Single-residue variants of a nanobody against an AbiEii/AbiGii family nucleotidyl transferase

The target was a bacterial nucleotidyl transferase of the AbiEii/AbiGii toxin family.

Target sequence: MQEEVLAAFFRRERRFFVTGGAALAGFHLHHRRTADLDLFTTSADLDHADEALRAVAQELGGTIENKETAPTFRRRLVKRGKDRVMVDLVVDHTFQVDPEKQVFGDIRVDPPEEILANKLCALLSRSEIRDLVDVFALERAGYSVEDALPRAKRKDGAVTPGSLAWILSEIEIGDDASVPGDIPVPELRAFLQDLISRLGRLAYPTRSDDA

Starting nanobody (VHH) sequence, numbered sequentially along the chain: QVQLQESGGGLVQPGGSLRLSCAASGFLFSRSAMYWVRQAPEKGLEWVSTISNEDGTTYYKDSVKGRFTVSRDNAKNTLYLQMNSLKPEDAAQYYCAKMGPFFHGSALDLKRLAYRGQGTQVTVSS

The two are predicted to dock like this:
């Protein structure tokens, strides 16, 4: 149902792009399942997009429920029988390093490099295991956190190797943690510790014998 | 580290004006979206205004639109909130805040407020 919602939405509203976990899971990495769609814009009227999403629900023979409404955010649940898709309509307040976005049919999608930069910014302001899982998956796919740091800093000036290492050090992954994407808890912990170490080396370079 | 210090609060009559300031340090201010939030007694935090790091685009809670103006001086690392036509319902502790790109003013986002100052009190006489 997610593909049907996306196709119908983008026929009615083109000032948005798919990003976050939905873009990674559905277009780039296919590393986990999600029922969520993250539809972002930098300048669009959320009222028009909200109206378009209501028309999508009607076209698909489904219903729509308002889960949350905030000034720059709308969360809507689209249902058809037992199928359900949570759709977030979001104004992105940050600088877009890649403003052109990738296009899959009529669907505009954030490139993996922009998503990684956004995930680094998100980790700085919140500590959710799902964001760490997405960073892990991006690195396994060849997208380096180190390469993403300059992009992340352009989006949020508080992002530094030191600030990220500090925030990441506060994350606790318990043995009973619910980890999306079938990643063993010990493996995610090892990744977290490796990432903290790599960021620490960038923030406080060791004395080098090669100087 | 990130440090934020608000000032400019006080007591005003209904219809009066105040200008709040927020001195920022410990991060690249010009590259950060900045926020004003407020808290009235026995109420939760409430989003008031955002100024983007991109082109300085501004966003406002509907109840303050047209009365409040957020601005920034990147050379002085200072965020401002000009508050005109103040109402009793605007009385609150006001905080400047720095948050990531996913702050949208929801109740859940406000509970996760990572960086804010100590606040400045705005009181509007009834």

Binding was never measured, and all structures and effects described here came from computational prediction.

In the first round, S32→H in the nanobody's CDR1 lowered predicted affinity. The replacement exchanged a small hydroxyl for a bulkier imidazole ring, but neither sequence could be placed reliably on the target, so no contact explained the loss. The starting design remained the parent sequence.

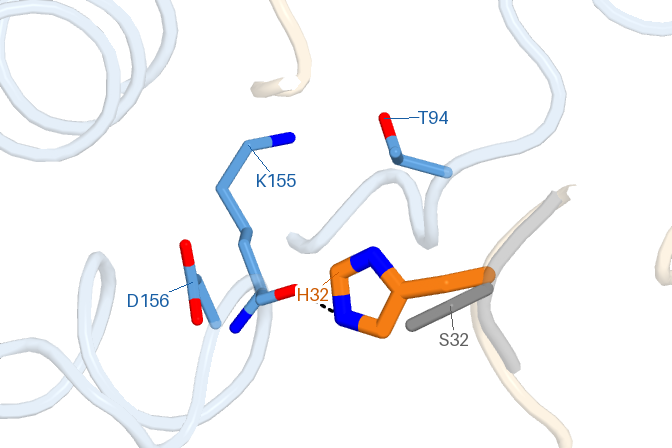
Nanobody S32→H, with the old side chain (gray) overlaid on the pose of the new one (orange) and target T94, K155 and D156 in blue. In every panel, a dashed line is a polar contact in that particular model; only those that persist from model to model count as bonds in the text.

Modelled binding by the CDR2 variant N53→P trailed that of the parent sequence. Proline restricts the backbone and lacks asparagine's hydrogen-bond donors. Either property may have mattered, although the binding mode was uncertain before and after. N53 was kept.

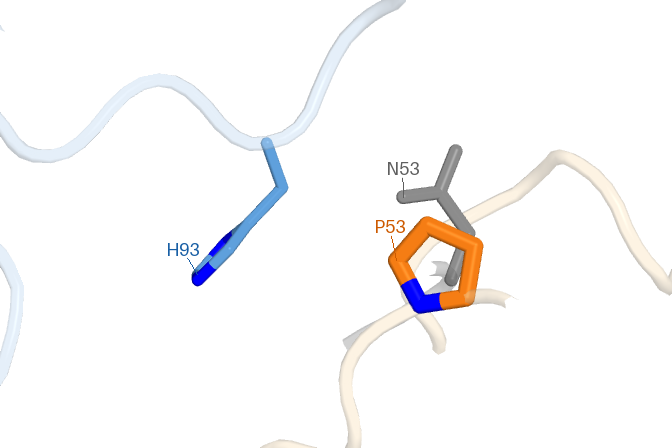
Overlay of nanobody N53→P, with target H93.

The Y59→Q replacement, also in CDR2, seemed to hurt predicted binding. A flexible amide may have been a poor substitute for a broad aromatic surface, but there was again no dependable complex to inspect. Tyrosine was retained.

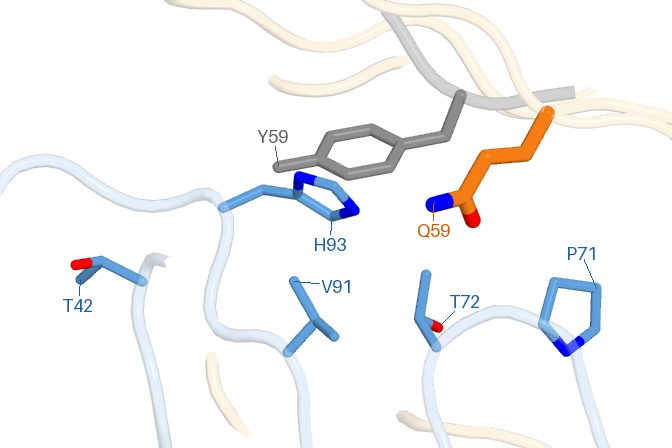
Nanobody Y59→Q, with target T42, P71, T72, V91 and H93.

Predicted affinity for the CDR3 variant G100→N stayed about the same. Adding a small polar side chain left the nanobody's placement unresolved, and the replacement was not carried forward.

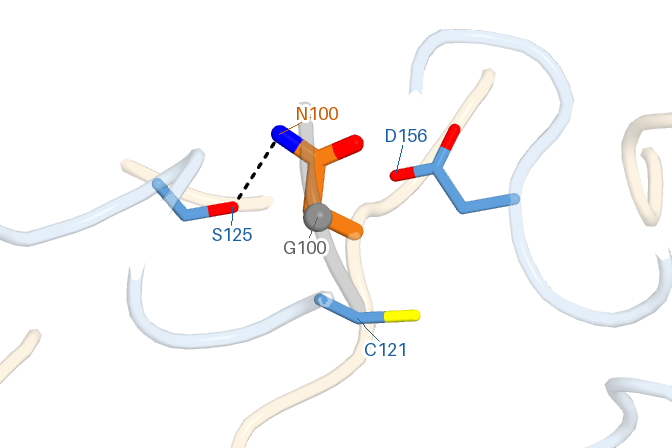
Nanobody G100→N, with target C121, S125 and D156.

Computed binding by the CDR3 variant S106→I fell short of that of the parent sequence. A branched hydrophobic group replaced a small polar one, but neither model was certain enough to show why this was unfavorable. Serine stayed.

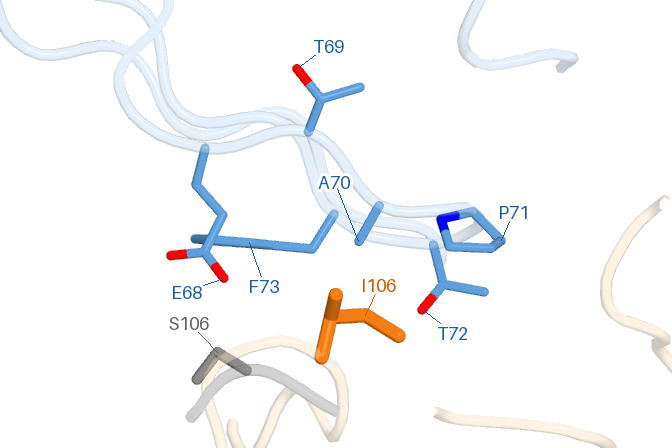
Nanobody S106→I, with target residues E68 through F73.

The E54→I replacement in CDR2 appeared to weaken modelled binding and was set aside. No contacts could be assigned with confidence to either residue. The result suggested that trading the negative charge for hydrophobic bulk did not suit this position.

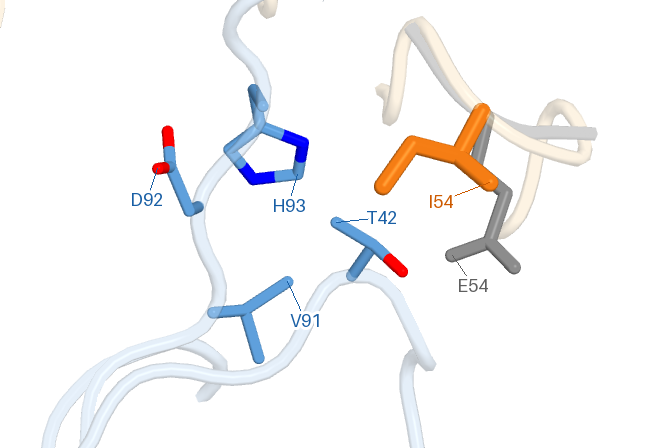
Overlay of nanobody E54→I, with target T42, V91, D92 and H93.

Predicted affinity for the E54→R variant went up. Whereas the glutamate form had no reliable placement, R54 hydrogen-bonded to the backbone of target T42 and lay against T42, T94 and F95, all in target loops. Arginine carries hydrogen-bond donors at the end of a long chain, so it can rest along a surface while reaching a backbone carbonyl. Neither glutamate nor isoleucine offers that combination, which may explain the preference. This variant became the parent sequence.

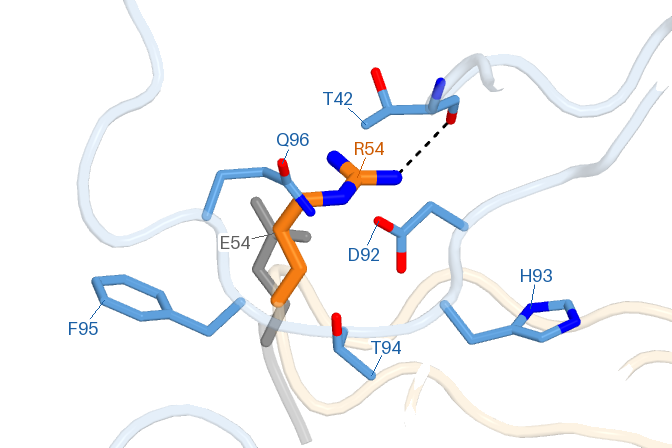
Nanobody E54→R, with target T42 and D92 through Q96.

Modelled binding by the CDR3 variant H104→S fell far behind that of the parent sequence. The histidine had rested against F73 and V90, hydrophobic residues in the target's strands, whereas the serine variant could not be positioned with confidence. Serine was probably too small to cover this patch as the flat ring had. H104 was kept.

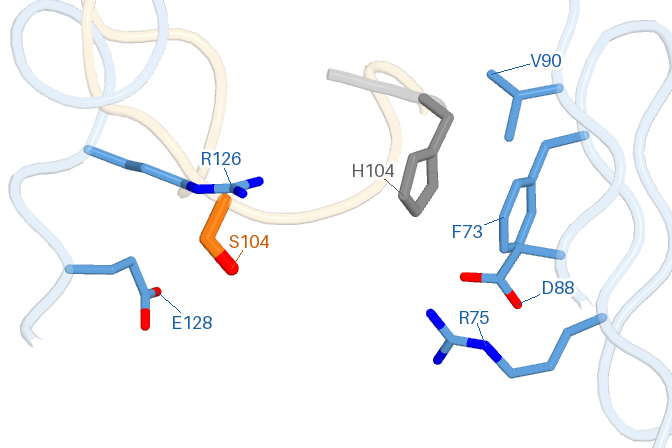
Overlay of nanobody H104→S, with target residues including F73, R75 and V90.

The M99→Q replacement in CDR3 seemed to hurt predicted binding severely. Methionine had only grazed target S125 and D156, yet the binding mode became uncertain with glutamine. Such slight contacts did not explain the size of the loss, although the nonpolar side chain may have helped to hold CDR3 in shape. Methionine was retained.

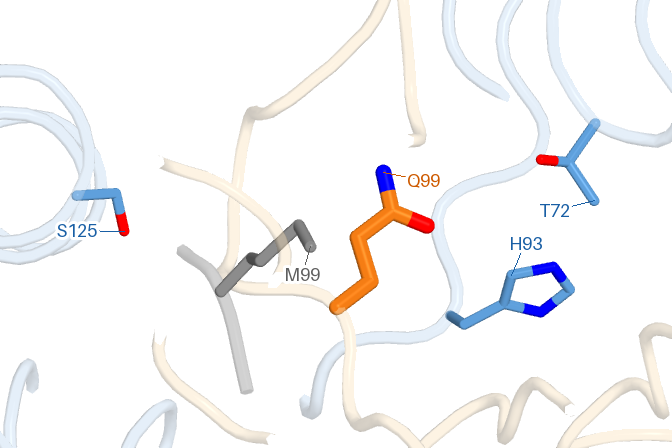
Nanobody M99→Q, with target T72, H93 and S125.

Predicted affinity for the CDR1 variant L28→F dropped sharply. Leucine had sat against target K153 and G157, with a hydrogen bond joining its main chain to that of G157. No dependable complex was obtained with phenylalanine. Both residues are hydrophobic, so shape was the likelier cause, as a larger, rigid ring could prevent the two backbones from approaching closely. Leucine stayed.

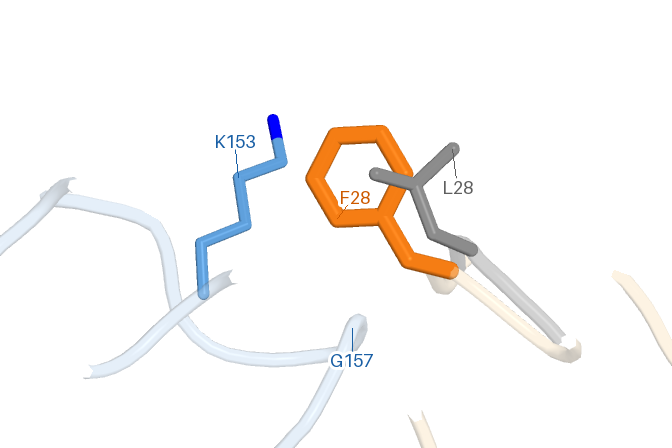
Overlay of nanobody L28→F, with target K153 and G157.

Computed binding by the CDR3 variant A114→R far surpassed that of the parent sequence. Alanine had made only marginal contact with target S125. Arginine formed hydrogen bonds to the backbone of target L124 and to S127, and leaned against I167 in a target helix. Its length and donor groups apparently gave access to partners beyond the reach of a methyl group. Elsewhere in CDR3, the backbone of A107 gained a hydrogen bond to target E68, suggesting that the effect extended along the loop. The variant, carrying both R54 and R114, became the parent sequence.

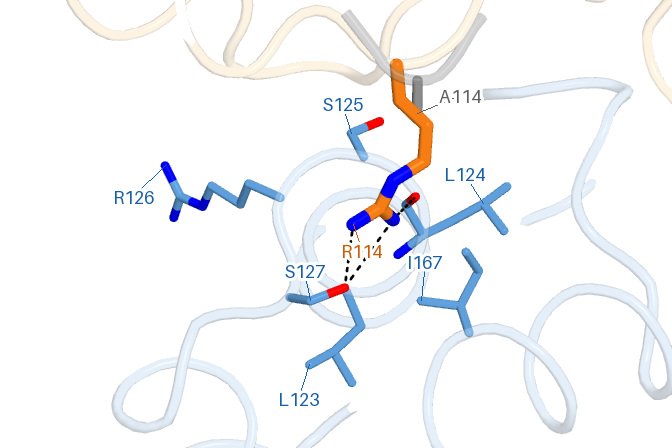
Nanobody A114→R, with target L123 through S127 and I167.

The R54→Q replacement in CDR2 seemed to make little difference to predicted binding. In the parent sequence, arginine hydrogen-bonded to the backbones of target T42 and D92 and contacted T42, T94 and F95. Glutamine kept the contact with F95 and bonded to the backbone of target Q96 instead. Taken with the glutamate and isoleucine results, this suggested that a fairly long hydrogen-bond donor mattered more here than positive charge. R54 was retained.

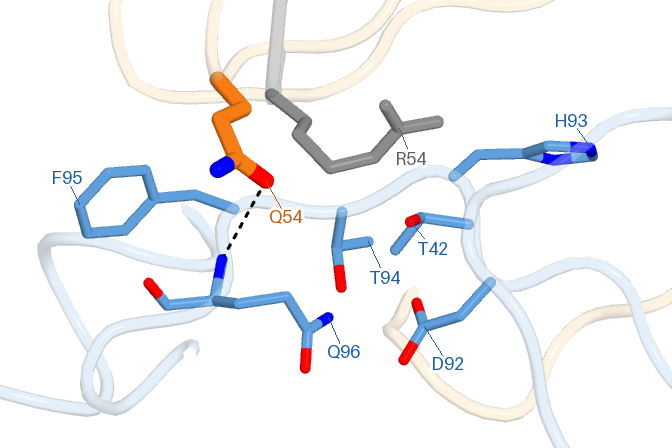
Nanobody R54→Q, with target T42 and D92 through Q96.

Predicted affinity for the CDR3 variant R114→Y fell steeply. Arginine had engaged target L124, S127 and I167, but with tyrosine the nanobody no longer had a well-defined position. Bulk alone therefore seemed insufficient to explain arginine's advantage over alanine. A stiff ring with a single hydroxyl probably could not reproduce the bonds made by a guanidinium group on a flexible chain. R114 was kept.

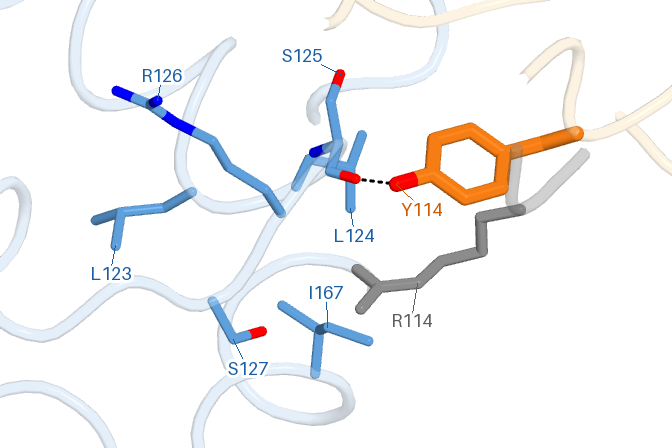
Nanobody R114→Y, with target L123 through S127 and I167.

Modelled binding by the CDR1 variant A33→R lagged far behind that of the parent sequence. Alanine had lightly brushed target H93, and the arginine variant gave no trustworthy arrangement of the two proteins. There may have been too little room for a long, charged side chain, in which case the sparse contact did not indicate space to fill. The replacement was discarded.

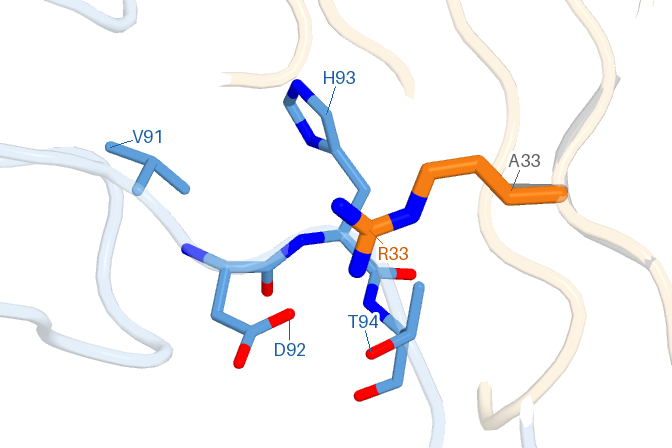
Overlay of nanobody A33→R, with target V91 through T94.

The L108→E replacement in CDR3 seemed to help predicted binding. Leucine had made no consistent contact with the target, whereas glutamate formed a salt bridge with R75 on a target strand. The gain plausibly came from exchanging a hydrophobic group that had no partner on the target for a carboxylate beside a positive charge. E108 was carried forward.

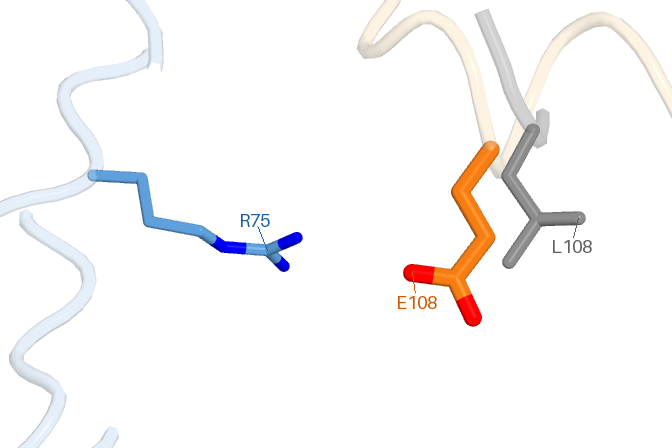
Nanobody L108→E, with target R75.

The highest-ranked design in the series was E54→R/L108→E/A114→R. Its predicted binding was far better than that of the starting nanobody, and its interface was modelled with confidence.

Final nanobody sequence: QVQLQESGGGLVQPGGSLRLSCAASGFLFSRSAMYWVRQAPEKGLEWVSTISNRDGTTYYKDSVKGRFTVSRDNAKNTLYLQMNSLKPEDAAQYYCAKMGPFFHGSAEDLKRLRYRGQGTQVTVSS

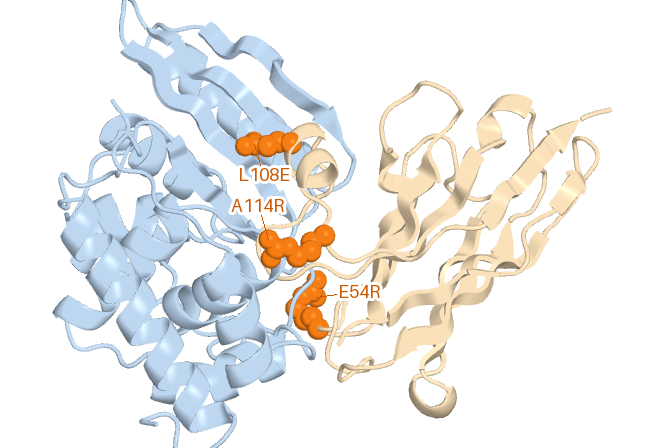
The final complex, with the target in pale blue, the nanobody in pale orange and the side chains of E54→R/L108→E/A114→R as orange spheres.

Overall, the predictions favored long polar side chains that reached specific partners on this target. Nanobody position 114 was best served by arginine, which bonded to target S127 and the L124 backbone. Position 54 suited a flexible donor, either arginine or glutamine, able to lie against target F95 and bond to nearby backbone. Position 108 favored an acidic residue opposite target R75. The predictions also favored keeping a histidine ring at 104 against target F73 and V90, leucine at 28 beside target K153 and G157, methionine at 99 and a small residue at 33.

Other unchanged residues carried the rest of the final modelled interface. Nanobody S32 bonded to the backbone of target G157, and N53 to the backbones of target H93, F95 and K155. Nanobody Y59 covered target T72, V91 and H93, while S106 lay against target F73. These contacts may account for the earlier losses at those positions. Among positions never varied, nanobody F102 nestled among target G20, F40, N118, K119 and A122, and nanobody K98 and R112 formed salt bridges with target D156 and E128, respectively.

The predictions disfavored the bulkier residues tried at nanobody positions 28, 32, 33 and 106, proline at 53, glutamate or isoleucine at 54, loss of the rings at 59 and 104, glutamine at 99, and alanine or tyrosine at 114.